Q: How can a binder grip a surface that is rich in acidic side chains yet has exposed leucines and phenylalanines among them? That is the problem posed by this site on a response regulatory domain-containing protein.

The target sequence: MYKQIYLVDDENLVNTINTIHFRQLGLEDKVRSFTNPELALDDLRFREDTSQRTLILLDVNMPEMTGFEFLEFMELEEFGTNNEVLLVTSSDSQEDMETARQFAQYVKGFITKPLRIDHLEAYLQQASIPSRLVG

The starting minibinder: MLSEEEKKRLGKEAAREWLRENGLDPDAELEAKKLRDNRYAVRVDSEEIRYILFDFEGDEPGDRPAVKAKRLRRRR

Predicted complex (target, then binder):
């Protein structure tokens, strides 16, 4: 389904734990992790095949560049909608959820920390449904 | 009341000042773009910075934009 998986969180421990989740699901070989969101944006932009369906697990609260600012740069740099974002945050405030809806072309889910493997697996099963059936 | 064009001009002025303060070329070519509401992006034609994001607190003539984020140009 997803050909590439990006983990973007300034806390290396979080990226490590989520990599273990993907390993338990047999997907570790597709995972790239970044503590620096700037480097993640560069890798996404300049990778060899930018058309592959890609999952981005994106933390909201990061220093220097928040997850919402990351999304703004994706928009400014005209990233394809094959780049699908799962926002992972410590808060499910109404304000953050409303902001996330402004990026619906990329944001396909919103999960409150801690991310559990059963919630991740449920998302991946849902994401296997073709977009025309959801829309 | 600040218009969209005035906010773009003020955003470019703030971007030049930010570039100067950070030891970068303040004479780089700049292009301002409104994103949404009070949020603006300034594209920078330089070797180190691609975008600077700004927020305006309001529409008053004395309001000045705050730098919110920057986007770097890829390094080798």

A: All structures here are models, and computation, not measurement, decides whether a mutation strengthens binding, weakens it or leaves it alone. The binder lays its beta strands across the target's helices, covering the target's Leu41, Phe73 and Leu76, while basic side chains reach for the surrounding acids. The best design so far serves as the template for the next.

Q: What does A41I do to the starting template?

A: It is predicted to bind much more weakly. The binder's Ala41, on the second strand, rests against the target's Leu76. With isoleucine no reliable complex emerges, perhaps because there is too little room for it.

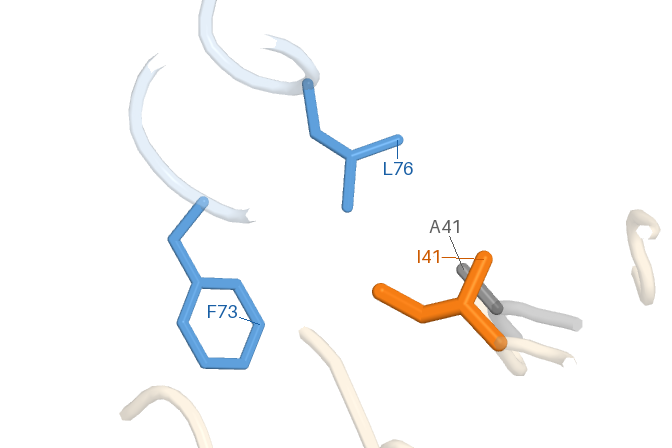
A41I beside the target's Phe73 and Leu76, with the old side chain in gray, the new one in orange and target residues in blue. In every panel, a dashed line is a polar contact in that particular model; the discussion ignores those that don't recur across predictions.

Q: And L10R, K33V and A41V together?

A: Predicted binding is weaker. Val41 still meets the target's Leu76, Val33 loses lysine's glancing contact with it, and the binder's helical position 10 stays clear of the target. Crowding at 41 would fit the isoleucine result, but that mutation isn't isolated here.

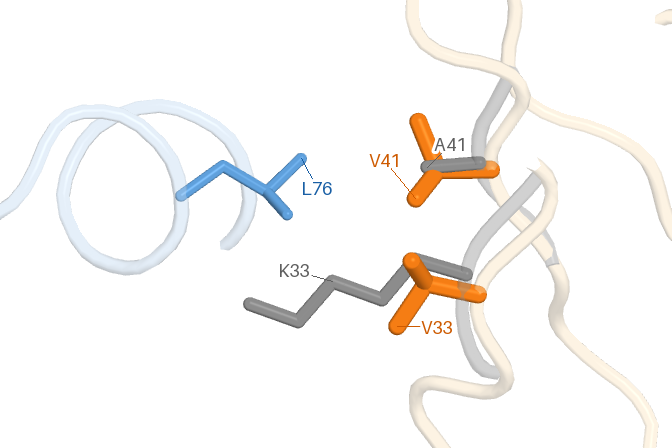
A41V and K33V near the target's Leu76.

Q: What about L53Y?

A: The design is expected to bind far more weakly. Leu53, on the binder's third strand, lies against the target's Glu69, Glu72 and Phe73. Tyrosine leaves the binder without a dependable placement, so the ring may be too bulky there.

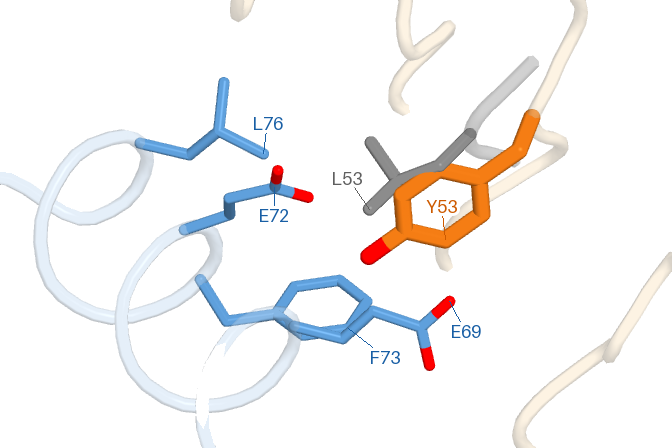
L53Y with the target's Glu69, Glu72, Phe73 and Leu76.

Q: How does R36S fare?

A: It binds more weakly in the prediction. From the first strand, Arg36 forms a salt bridge with the target's Glu75 and leans on Phe103. Serine, short and neutral, keeps neither contact, which probably explains the loss.

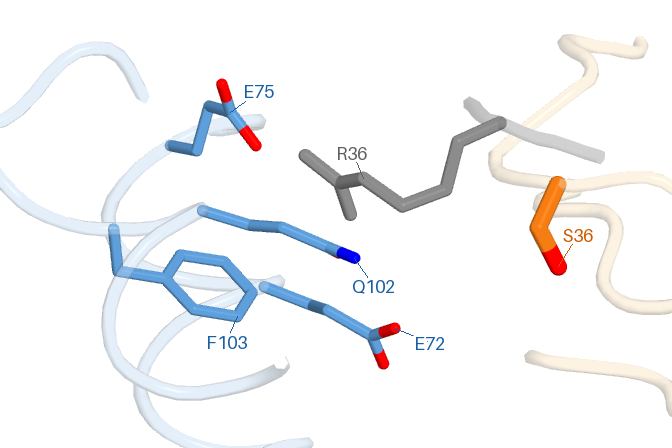
R36S with the target's Glu72, Glu75, Gln102 and Phe103.

Q: What happens with K33R, R36E and A69G?

A: Modelled binding is much weaker, and no convincing complex forms. Glu36 would face the target's Glu75 with the same charge, while glycine removes the methyl group that touches the target's Glu69 and Phe73. Either could matter, as could Arg33.

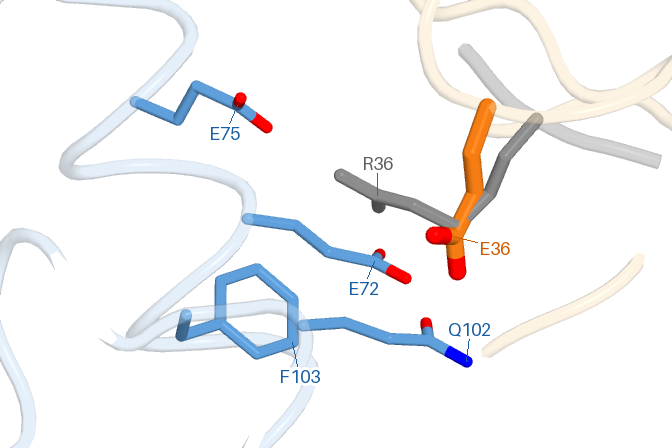
R36E with the target's Glu72, Glu75, Gln102 and Phe103.

Q: And L53R, R71V and R74W?

A: This design is predicted to bind more weakly. Arg53 trades leucine's nonpolar contacts for a salt bridge to the target's Glu69. On the fourth strand, Val71 only grazes the target's Glu38, whereas arginine covers Leu41 and Phe73 and pairs with Glu38, Asp42 and Glu77. The loop residue at 74 leaves the target's Asp42 and Phe46 for Arg45. The whole binder shifts, making blame hard to assign.

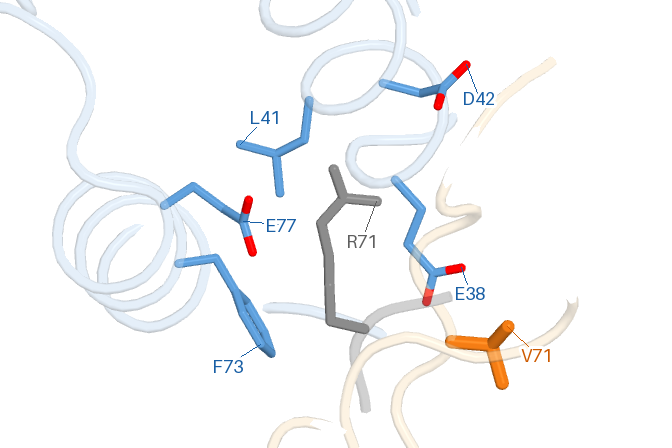
R71V with the target's Glu38, Leu41, Asp42, Phe73 and Glu77.

Q: What does R39H do?

A: Predicted binding is about the same, and the template stays. Histidine gives up arginine's salt bridges to the target's Glu69 and Glu72, merely brushing the latter. Those bridges may be worth little, or a new hydrogen bond from the binder's Arg36 to the target's Gln102 may compensate.

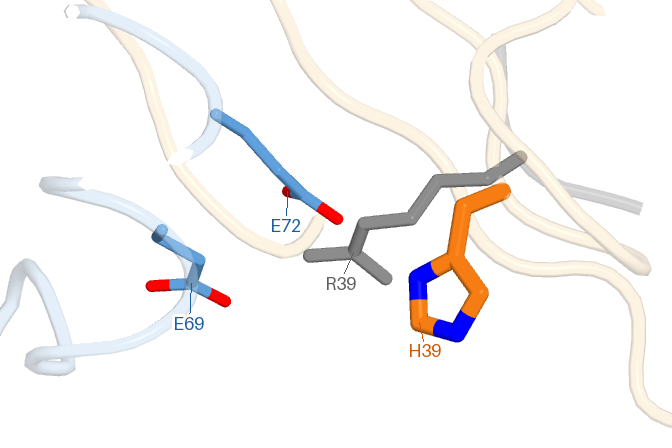
R39H with the target's Glu69 and Glu72.

Q: What about R71W?

A: It is predicted to bind more tightly and becomes the template. Arginine's salt bridges go, but tryptophan lies against the target's Glu38, Leu41, Phe73 and Glu77 and hydrogen-bonds to Asp42. The binder's Tyr51 also gains a hydrogen bond to Glu77. A broad ring with a donor NH seems to suit this half-oily, half-acidic patch.

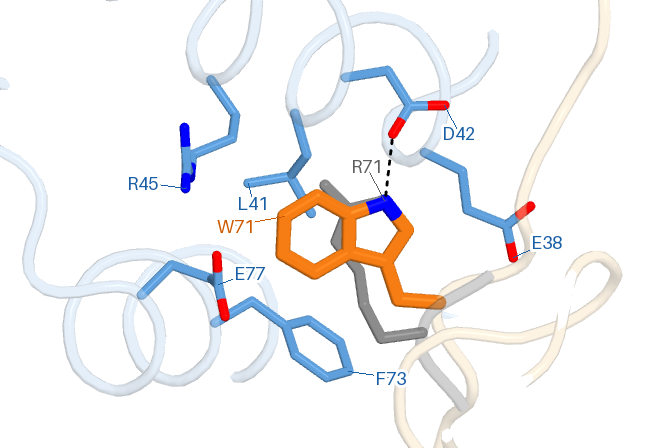
R71W with the target's Glu38, Leu41, Asp42, Arg45, Phe73 and Glu77.

Q: How do K68S, A69T and L72E fare?

A: Much tighter binding is predicted, and all three carry forward. Ser68 hydrogen-bonds to the target's Glu69, which lysine hardly reaches. Thr69 keeps alanine's contacts and adds a hydrogen bond to the backbone of the target's Glu64. The binder's Glu72 holds the target's Glu38 through its backbone. Short hydroxyl side chains plausibly help the fourth strand settle, though the credit can't be divided.

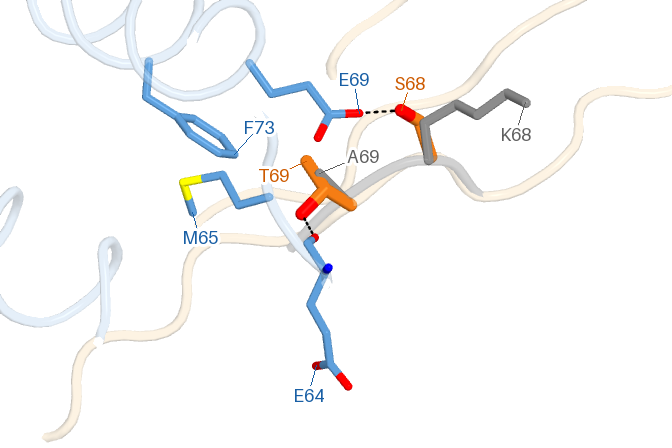
A69T and K68S with the target's Glu64, Met65, Glu69 and Phe73.

Q: And K12I, R43E and D55S?

A: The design is expected to bind more tightly, so it is the new template. The contacts don't readily explain this. Binder positions 12 and 55 make no lasting contact with the target, and Glu43 replaces a salt bridge to the target's Glu77 with a like charge nearby. The effect may be indirect, since the binder's Arg50 now meets the target's Phe46.

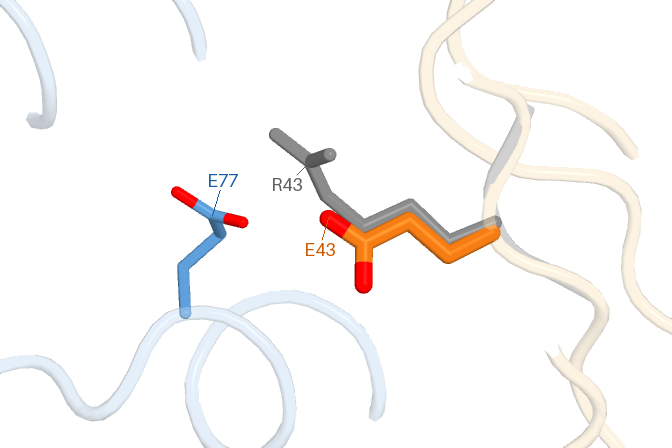
R43E beside the target's Glu77.

Q: What happens with W71H?

A: Binding comes out far weaker in the model. Histidine only skims the target's Glu38, Met65 and Phe73, losing tryptophan's hold on Leu41, Asp42 and Glu77. The binder's Tyr51 also loses its hydrogen bond to Glu77. The smaller ring apparently cannot span the patch.

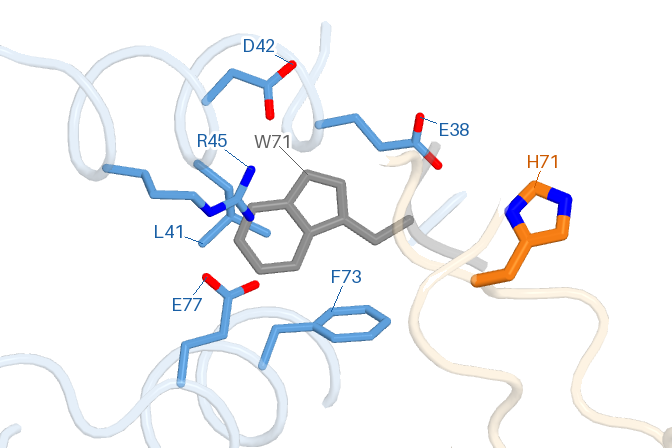
W71H with the target's Glu38, Leu41, Asp42, Arg45, Phe73 and Glu77.

Q: What about R74Y?

A: It is predicted to bind more weakly. In this template, Arg74 lies along the target's Glu38 and Leu39 and forms a salt bridge with Glu38. Tyrosine keeps only Leu39, suggesting that the charge is useful here.

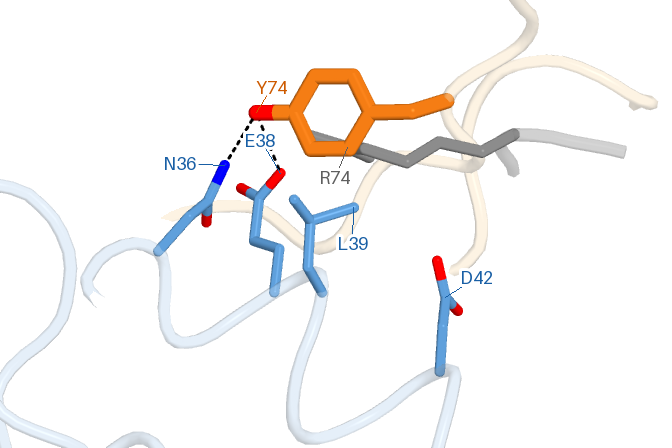
R74Y with the target's Asn36, Glu38, Leu39 and Asp42.

Q: And S68H, W71V and R74Y combined?

A: Predicted binding is much weaker, with no trustworthy arrangement of the two chains. Beyond the cost of Tyr74, the design removes the serine that bonds to the target's Glu69 and the ring that covers Leu41 and Phe73. Those losses probably add up.

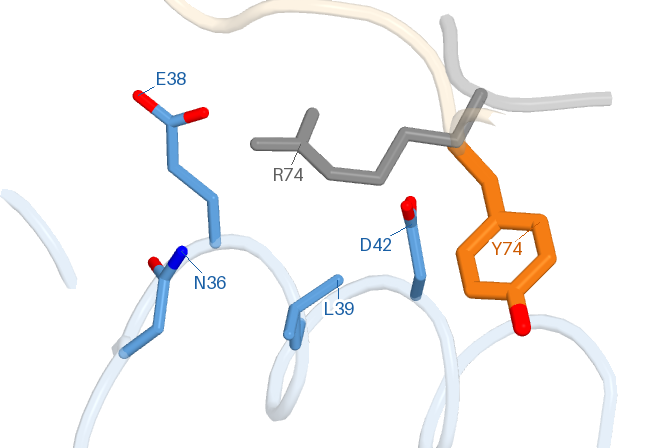
R74Y, one mutation in this design, with the target's Asn36, Glu38, Leu39 and Asp42.

Q: How do R39Y, T69A and W71R fare?

A: The model has this design binding far more weakly. Tyr39 touches the target's Glu72 but forms no salt bridges, and Ala69 loses the bond to the target's Glu64 backbone. Arg71 regains its salt bridges to the target's Glu38, Asp42 and Glu77, which apparently cannot make up for what is lost.

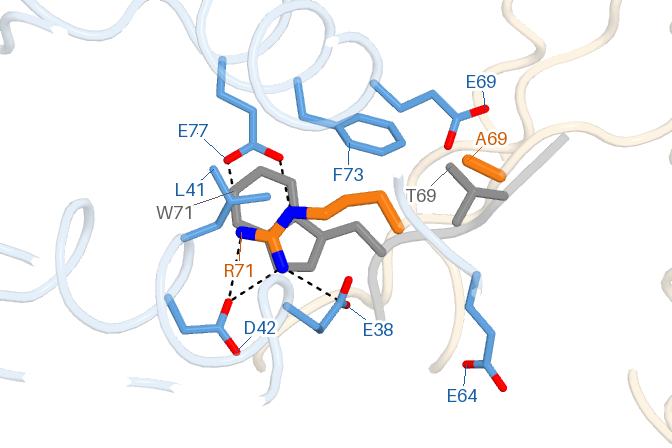
W71R and T69A with the target's Glu38, Leu41, Asp42, Glu64, Glu69, Phe73 and Glu77.

Q: What do L35W, L53E and K70E do?

A: They are predicted to weaken binding greatly, and the complex becomes uncertain. Trp35 adds bulk where leucine fits against the target's Glu72 and Leu76. Glu53 would put a charge beside the target's Phe73 and Glu69, and Glu70 removes lysine's salt bridge to Glu38. Any of these could be responsible.

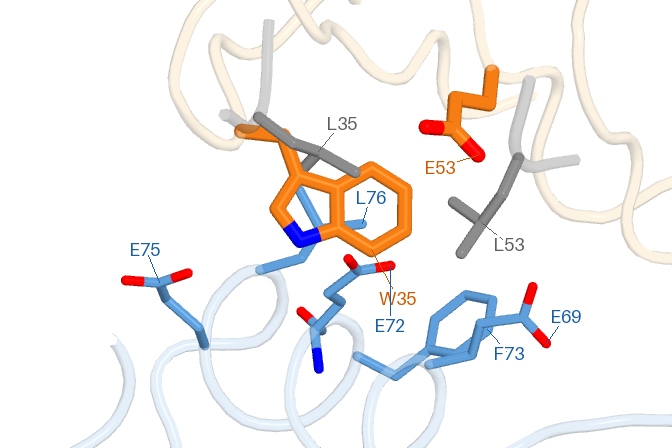
L35W and L53E with the target's Glu69, Glu72, Phe73, Glu75 and Leu76.

Q: And T69A, W71R and E72P?

A: Weaker binding is expected. Ala69 again lacks threonine's hydrogen bond, and with Arg71 in place of tryptophan, the binder's Tyr51 loses its bond to the target's Glu77. Pro72 touches the target's Glu38 but, having no backbone NH, no longer hydrogen-bonds to it. These missing bonds may share the blame.

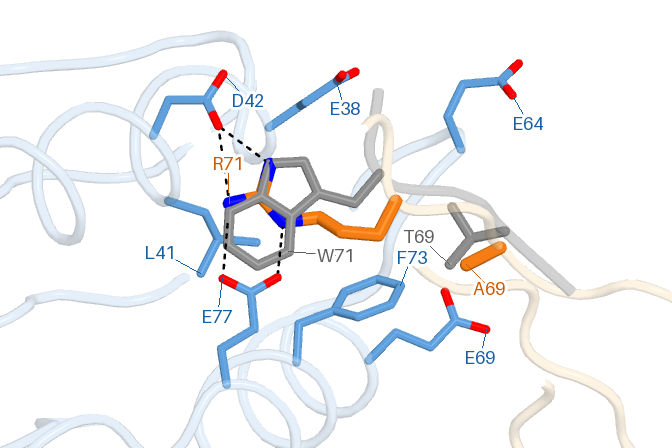
W71R and T69A with the target's Glu38, Leu41, Asp42, Glu64, Glu69, Phe73 and Glu77.

Q: What about R36L, Y51W and E72R?

A: This design is predicted to bind much more weakly. Leu36 still touches the target's Gln102 but loses arginine's bonds to that residue's backbone and to Glu75. Trp51 keeps most of tyrosine's contacts. Arg72 gains a salt bridge to the target's Glu38, while the binder's Lys70 loses its own, so the added charge may merely displace a neighbour.

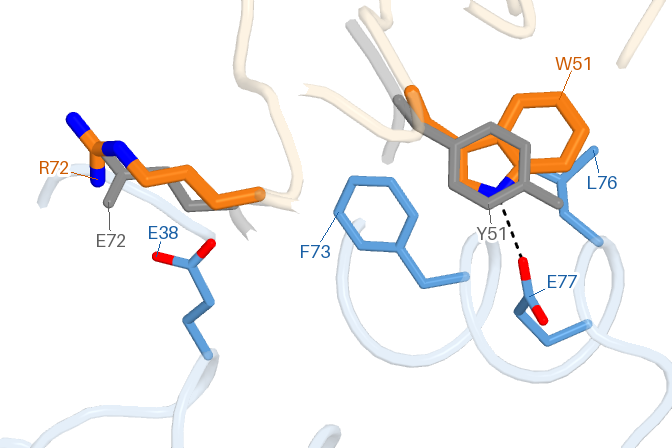
Y51W and E72R with the target's Glu38, Phe73, Leu76 and Glu77.

Q: What happens with R36D, S68D and E72Q?

A: Computed binding is far weaker, and the binder finds no clear resting place. The aspartates replace partners of the target's Glu75 and Glu69, so repulsion is a likely cause. The effect of Gln72, where the template bonds to the target's Glu38 through its backbone, can't be separated out.

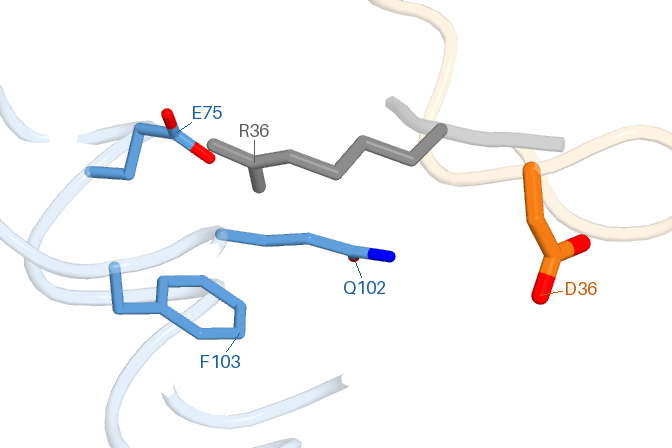
R36D with the target's Glu75, Gln102 and Phe103.

Q: And S68R, T69A and W71R?

A: It is predicted to bind more weakly. Arg68 makes only passing contact with the target's Glu64 and Glu69, and the hydrogen bonds of both Ser68 and Thr69 vanish. Arg71 pairs with the surrounding acids in tryptophan's place. Extra positive charge seems a poor substitute for a close fit.

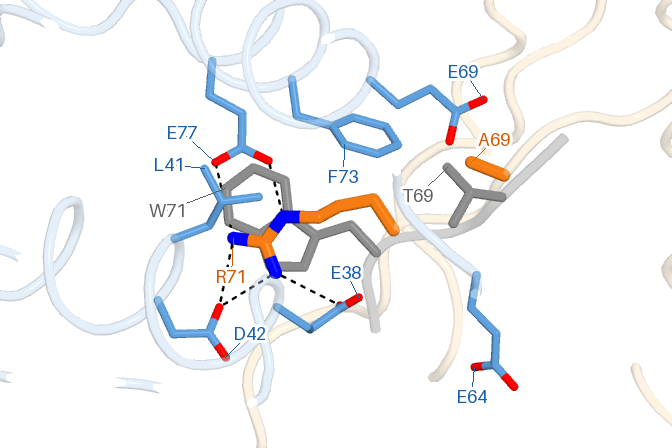
W71R and T69A with the target's Glu38, Leu41, Asp42, Glu64, Glu69, Phe73 and Glu77.

Q: Which design is best overall?

A: The template carrying K12I, R43E, D55S, K68S, A69T, R71W and L72E. It has a confidently modelled interface and is predicted to bind much more tightly than the start.

Its sequence: MLSEEEKKRLGIEAAREWLRENGLDPDAELEAKKLRDNRYAVEVDSEEIRYILFSFEGDEPGDRPAVSTKWERRRR

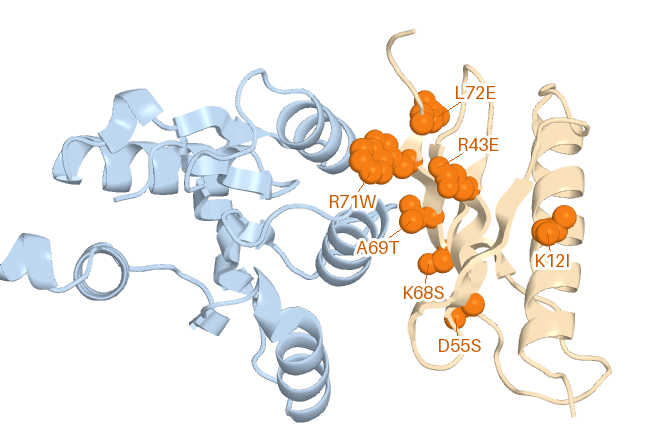
The final complex, with the target in pale blue, the binder in pale orange and side chains that differ from the start as orange spheres.

Q: What does this target want from a binder?

A: The predictions favor close coverage of its nonpolar patch, edged with well-placed hydrogen bonds. Tryptophan at binder position 71 spans the target's Leu41 and Phe73 and bonds to Asp42. The binder's Leu35, Ala41, Tyr51 and Leu53 complete the cover over Phe73 and Leu76. Short hydroxyl side chains at 68 and 69, favored as part of a group, bond to the target's Glu69 and the Glu64 backbone.

Positive charge is favored at particular places: the binder's Arg36 facing the target's Glu75, and Arg74 facing Glu38. Arginine at 39 appears less important. The predictions argue against extra bulk at 41 or 53, a smaller side chain at 71, and probably acids at 36, 53, 68 or 70. Even on so acidic a surface, they do not favor simply adding salt bridges.